The target is a DUF192 domain-containing protein from Candidatus Atribacteria bacterium RBG_16_35_8, possibly a single domain of it. The site comprises a strand with accessible backbone, a helical segment and neighboring loops.

Target sequence: MNLIEKTSKELIAAEVIEANTFFDKLFGLITRRRLRDREGFLIENCNGIHTFWMRYSIDVVFLDKKNQVLAIYYGIKPFRATPFIKNAFFVLEFNSGTIEKTSLMPGDLISFES

Starting binder, a 123-residue nanobody: EVQLVESGGGVVQPGRSLRLSCAASGFTLSYRSMHWVRQAPGKGLEWIGNIWKNGKTNYNPSLKSLVTISRDDSTNTLYLQMNSLRAEDTAIYYCARAFLVRPDGPRAEFDYWGKGTLVTVSS

Predicted complex (target, then binder):
Amino acid sequence: MNLIEKTSKELIAAEVIEANTFFDKLFGLITRRRLRDREGFLIENCNGIHTFWMRYSIDVVFLDKKNQVLAIYYGIKPFRATPFIKNAFFVLEFNSGTIEKTSLMPGDLISFES
Amino acid sequence: EVQLVESGGGVVQPGRSLRLSCAASGFTLSYRSMHWVRQAPGKGLEWIGNIWKNGKTNYNPSLKSLVTISRDDSTNTLYLQMNSLRAEDTAIYYCARAFLVRPDGPRAEFDYWGKGTLVTVSS
């Protein structure tokens, strides 16, 4: 499943790993292997995240229910938390440095394509 | 190592124009939202404006007729053009790189700042 910026058709990630269990949603990437550079981690029903116990920095993108980008955090360090982001419904997590190499900006629309 | 170095400040007469530069190293300037902020003597920080990855700019409404932000990707340099300078524009001017970006430019949070460059508008 590809993650695409809808207007430019830019490939943001070649594979999206979904948080499917309560455990995955609660802990995010803490208990999982480190993402590959082409991967994103998707959490649904989420409007804030923490990086407690993580061993590396991540990029974080908040989306609303219509997949519009509400906020981008570049390189959140371990042992941090974001505030709750108003209207956020999805969270995407990436290896640090991933999003800055893309054209992605607040207000952009995202699509998930197979 | 990320570095931001402002230059171009100095003493300038009222009514004149001045262009400030911010040389960036350790990252590609056009991949991030870049901001200008100033601090007048004895005052708090005042946001001037920003330039987005796509080149779109936003300005503080009180300053938008007086300032223009641009960048040169080939030299990795950010610019602030200021026109019709007044004594009240005397300040230290900083460039800053956003860490958190939202559609609302003034609500950005910054992870790196320059040392600042002093502009003095004086007869």

Numbering is sequential along each chain rather than by an antibody scheme, and residues belong to the binder unless assigned to the target. All structures and effects on binding are computed, not measured. Each step modifies the best design so far, the incumbent, which is replaced only where stated.

Step 1 combines R32S, W52N and L100I. R32 lies against target Y74 and forms a salt bridge with target E100, W52 covers target M105 and P106, and L100 touches target Y73. In the model, these changes seem highly unfavorable to binding. The variant cannot be placed reliably, perhaps because it loses both a charge pair and a broad aromatic surface.

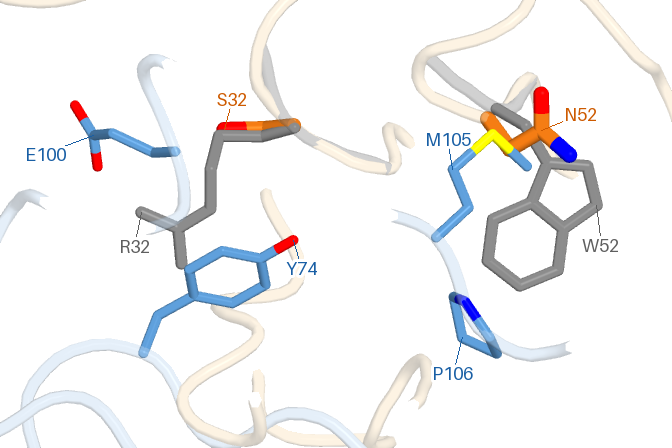
R32S and W52N overlaid on the incumbent's pose near target Y74, E100, M105 and P106, with old side chains gray, new ones orange and target residues blue. Each close-up shows one of several predicted models, with close polar atoms joined by dashes; the discussion ignores those that don't recur across predictions.

Step 2 makes A98F and L100M, where A98 grazes target Y74 and L100 meets target Y73. The predicted interface is plausibly much less stable. No dependable pose emerges; a phenyl ring may not fit the space around A98.

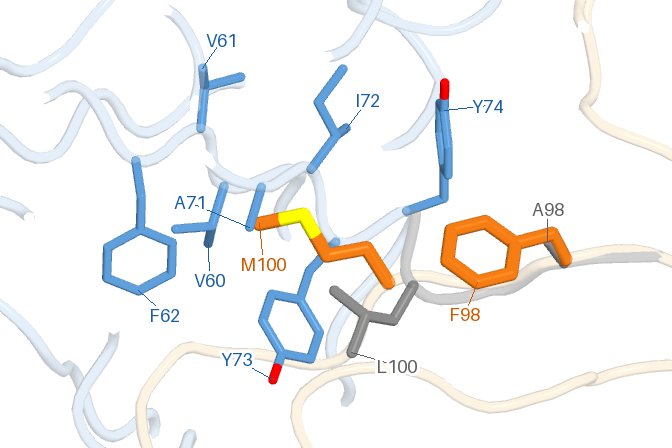
A98F and L100M overlaid on the incumbent's pose beside target A71 to Y74.

Step 3 pairs R32L, at the salt bridge, with V101W. V101 makes a backbone hydrogen bond with target I72 and sits among target I72, Y74 and P106. With these changes, predicted affinity falls sharply. The new contacts are uncertain, but lost charge or crowding by tryptophan could be responsible.

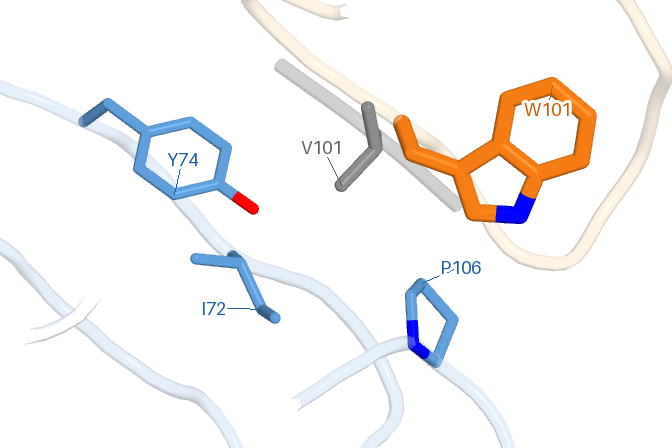
V101W with target I72, Y74 and P106.

Step 4 introduces Y31R, R32I and L100K. Y31 rests against target E100 and K101, R32 pairs with target E100, and L100 contacts target Y73. The set appears strongly unfavorable to modelled binding. No pose is well supported, possibly because the salt bridge is removed while a charge enters a hydrophobic contact.

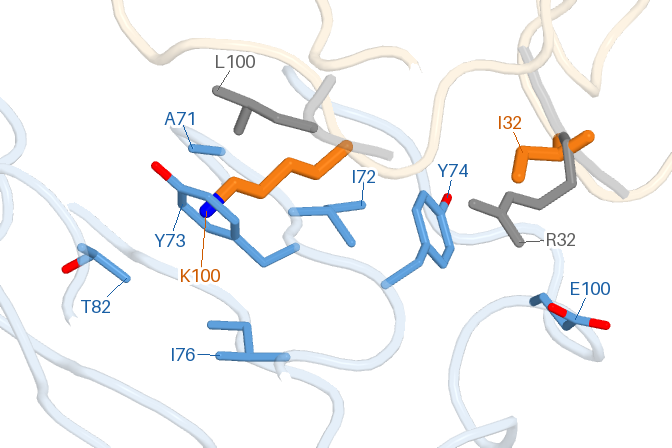
R32I and L100K overlaid on the incumbent's pose near target Y73, Y74 and E100.

Step 5 applies Y31R, W52Y and L100I, at residues facing the target's helix, its M105 and P106, and its Y73, respectively. The computed interface is likely far less stable. Its geometry is unresolved even though R32 remains, suggesting that this arginine alone is insufficient.

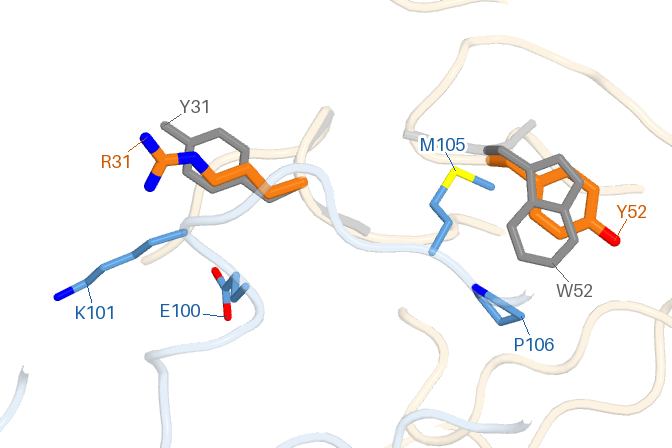
Y31R and W52Y with target E100, K101, M105 and P106.

Step 6 tests Y31N, R102G and P103N. Y31 meets the target helix, R102 skims target L70, A71, I85 and P106, and P103 leans on target P106. Expected affinity falls. The binder has no reliable placement, and exchanging proline while adding glycine may leave CDR3 too flexible.

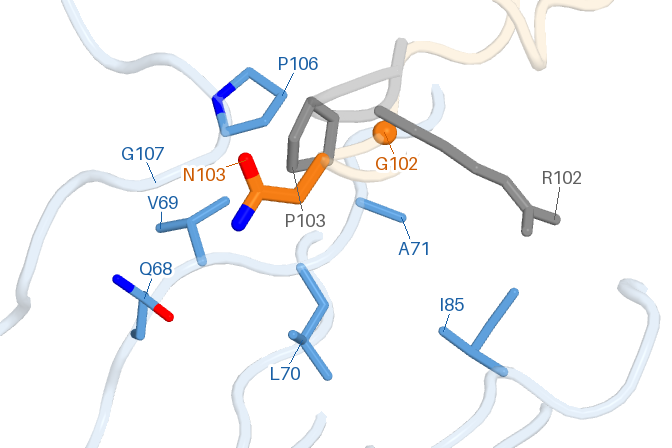
R102G and P103N with target L70, A71, I85 and P106.

Step 7 makes Y31W, beside the target helix, with F99K and V101L. F99 contacts target Y73, Y74 and I76, and the backbones of F99 and V101 bond to target Y74 and I72, respectively. The combination seems very unfavorable to predicted binding. No contacts can be assigned confidently, though disturbed pairing with the target strand is a reasonable inference.

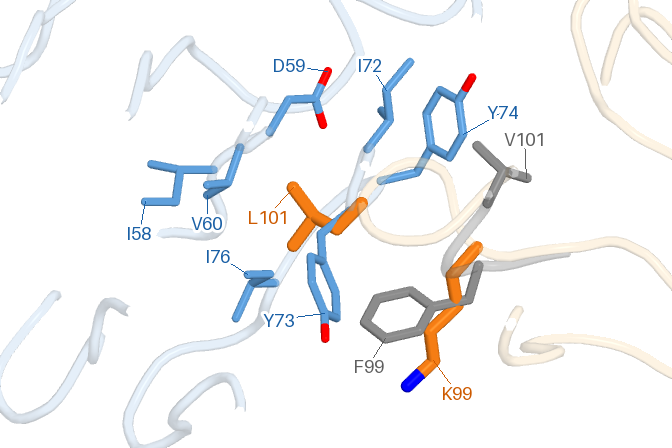
F99K and V101L overlaid on the incumbent's pose near target I72, Y73, Y74 and I76.

Step 8 introduces R102M and P103W, where R102 makes only glancing contacts and P103 touches target P106. The modelled interface is plausibly more stable, and this variant becomes the incumbent. M102 settles against target A71, while W103 contacts target L70 and P106 and forms a backbone hydrogen bond with the former. V101 loses contact with target Y74. Longer coverage of the strand may explain the gain, although neither change is isolated.

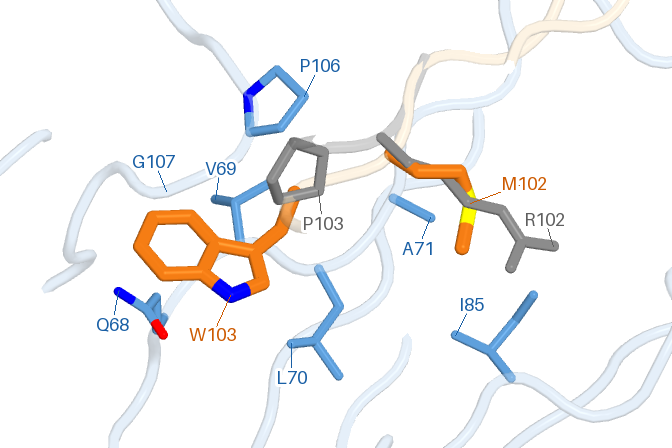
R102M and P103W with target L70, A71, I85 and P106.

Step 9 applies F99I, L100I and V101Y to the segment running along target I72 to Y74. Predicted affinity drops. The backbone bonds persist, I100 still meets target Y73, and Y101 reaches target Y74, M105 and P106. However, I99 lacks the packing of F99, and Y101 no longer nestles against target I72, which suggests that backbone pairing also needs well-fitting side chains.

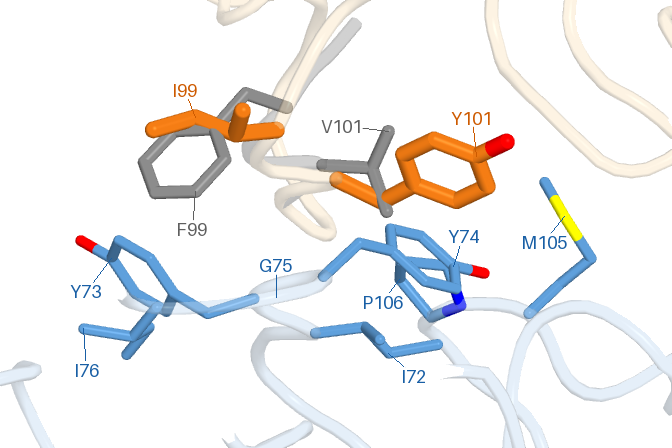
F99I and V101Y with target I72, Y73, Y74, I76, M105 and P106.

Step 10 combines R32Y and L100A, replacing the partners of target E100 and Y73. In the incumbent, they appear highly unfavorable to computed binding. No trustworthy pose results; presumably tyrosine cannot replace the charge pair, alanine covers too little surface, or both.

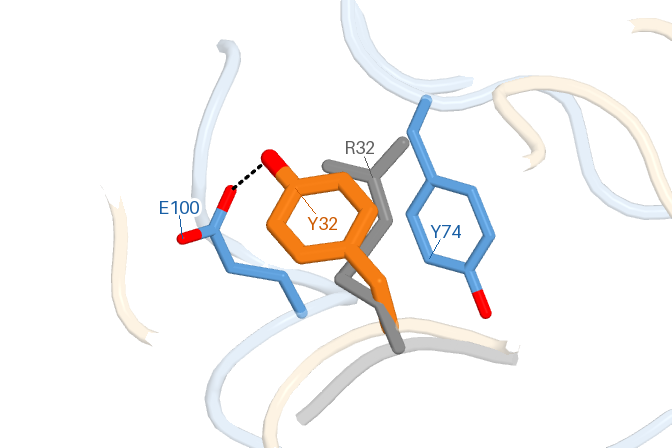
R32Y with target Y74 and E100.

Step 11 makes Y31R and L100F, where Y31 now touches target E100 and L100 touches target Y73. The predicted interface is plausibly more stable, and both changes are carried forward. R31 stays against target E100, and F100 spans target A71, Y73 and I85, although F99 and V101 lose packing with target Y74 and I72, respectively. The ring may fill this hydrophobic patch better, but R31 could also contribute.

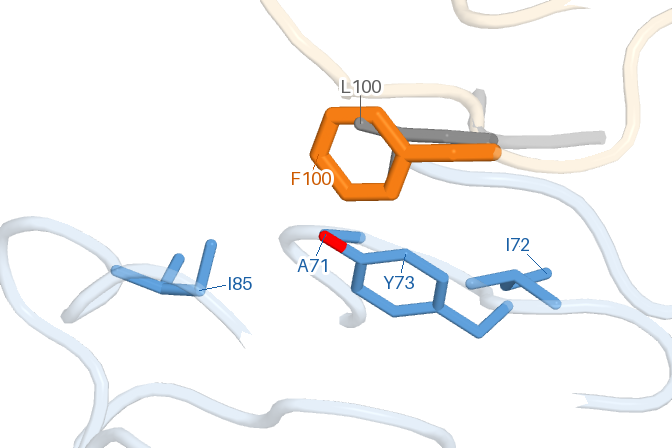
L100F with target A71, I72, Y73 and I85.

Step 12 tests F27V and N54V. F27 brushes target E100, and N54 adjoins target M105. With this pair, modelled affinity declines. V54 keeps its neighbor and V27 makes no persistent target contact, so the contacts do little to explain the loss.

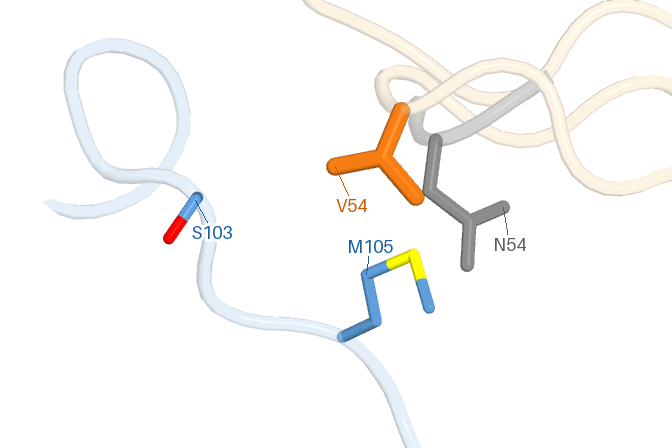
N54V with target S103 and M105.

Step 13 introduces R32S, K53Y and A98I. R32 supplies the salt bridge, A98 lies near target Y74, and K53 touches target M105 while hydrogen bonding to the backbone of target I99, T102 and L104. The changes seem strongly unfavorable to predicted binding. The pose is indeterminate; besides the lost bridge, tyrosine probably cannot mimic an ammonium group held among backbone carbonyls.

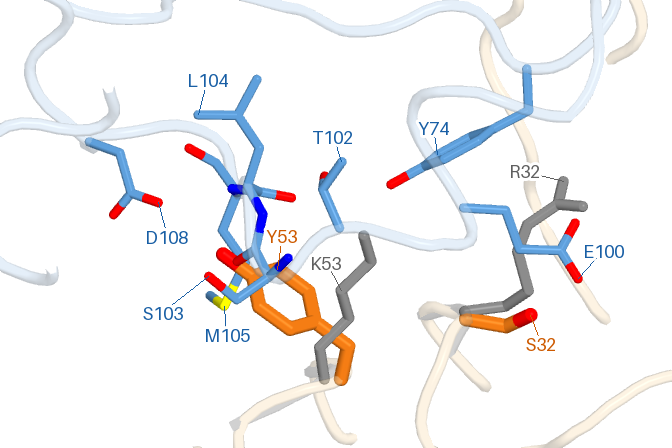
R32S and K53Y overlaid on the incumbent's pose near target Y74, E100, T102, L104 and M105.

Step 14 applies L29I, W103P and P106A. Binder L29 and P106 have no sustained target contact, whereas W103 bonds to target L70 and covers target L70 and P106. The computed interface is likely more stable, giving a new incumbent. P103 retains only the contact with target P106, V101 regains its packing against target I72, and I29 and A106 stay off the interface. The contacts leave the gain largely unexplained; altered loop conformation is one possibility.

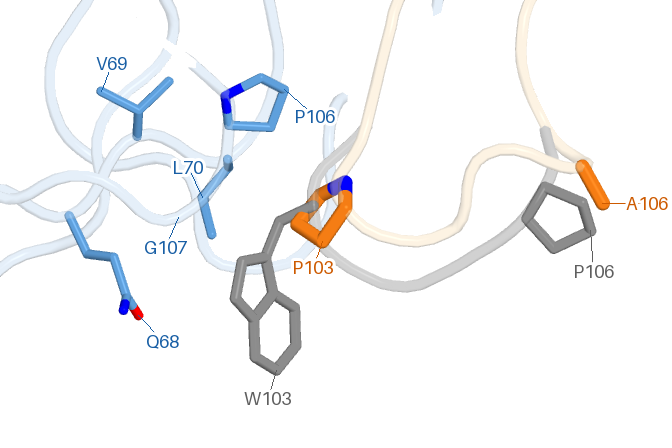
Binder W103P and P106A with target V69, L70, P106 and G107.

Step 15 pairs F100L with M102Y. F100 covers target A71, Y73 and I85, while M102 now only skirts target L70, A71 and P106. Predicted affinity roughly holds, and the incumbent stays. L100 contacts just target Y73, but Y102 takes up target A71, which may compensate.

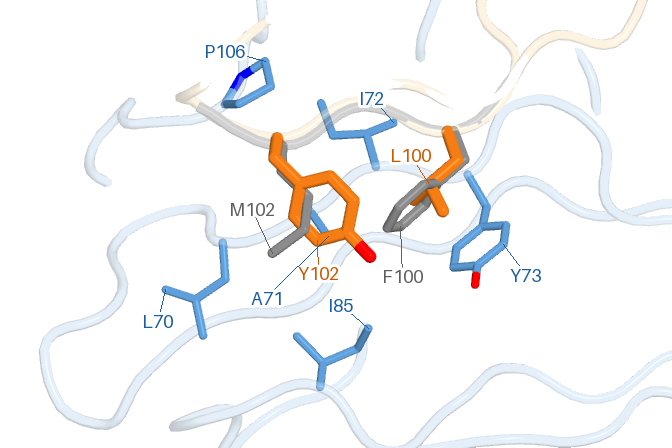
F100L and M102Y with target L70, A71, Y73 and I85.

Step 16 makes F99D and F100N, replacing the rings that contact target Y73. This appears very unfavorable to modelled binding. D99 keeps only its backbone bond and N100 meets only target Y73. R31 and V101 gain contacts with target K101 and Y74, respectively, but CDR2 loosens: W52 leaves target P106, K53 loses its bond to target L104, and N54 leaves target M105. Small polar groups probably suit the hydrophobic patch poorly and shift the binder.

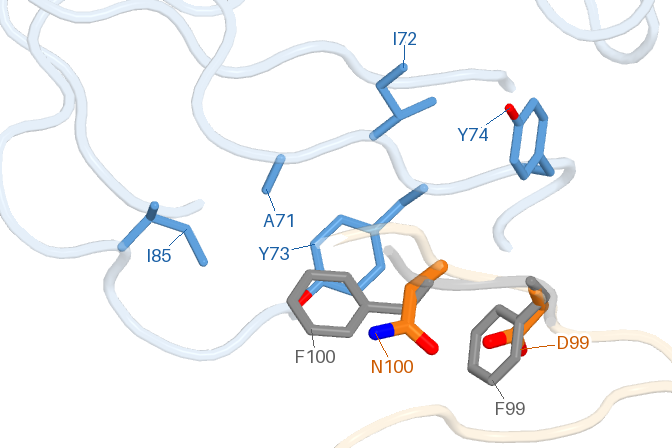
F99D and F100N with target A71, Y73, Y74 and I85.

Step 17 tests F99H and P103D, whose original side chains touch target Y73 and P106, respectively. The predicted interface is plausibly as stable as before, and the incumbent is retained. Both positions keep their contacts, and D103 adds a backbone bond to target L70. F100 gains target P83 and M102 gains target I85, while K53 loses packing with target M105, as does V101 with target I72 and P106. Histidine may stand in for the phenyl ring, with the other shifts cancelling out.

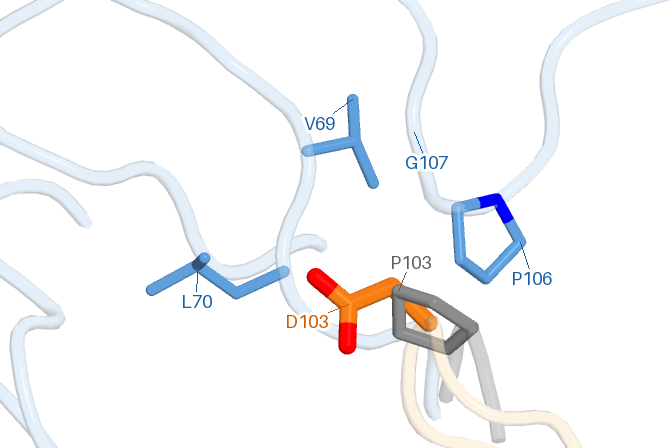
P103D with target V69, L70, P106 and G107.

The best design comes from step 14 and carries L29I, Y31R, L100F, R102M and P106A. Its interface is confidently modelled, and it is predicted to bind far better than the starting design.

Final sequence: EVQLVESGGGVVQPGRSLRLSCAASGFTISRRSMHWVRQAPGKGLEWIGNIWKNGKTNYNPSLKSLVTISRDDSTNTLYLQMNSLRAEDTAIYYCARAFFVMPDGARAEFDYWGKGTLVTVSS

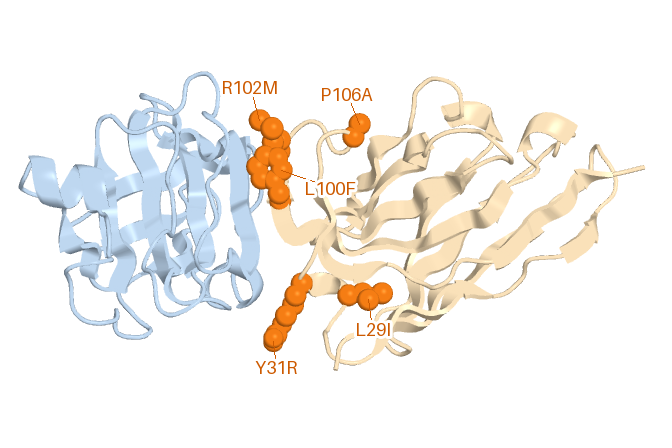
The final complex, with the target pale blue, the binder pale orange and side chains that differ from the start shown as orange spheres.

The predictions favor a CDR3 whose backbone pairs with target Y74 and I72 through positions 99 and 101. They prefer a ring at 99, compact valine at 101, and hydrophobic coverage of target A71, Y73 and I85 by F100, although L100 with Y102 does about as well. Position 103 accepts varied side chains, and its backbone bond to target L70 is dispensable. Elsewhere, favored designs keep R32 paired with target E100, K53 bonded to the backbone at the end of the target helix, and W52 over target M105 and P106.

The predictions argue against replacing R32, since every such variant fares far worse. They also disfavor variants with a substitute for W52 or K53, more bulk at 98 or 101, lysine or aspartate at 99, or a small or polar residue at 100. Because every step combines changes, these preferences for individual positions remain inferences.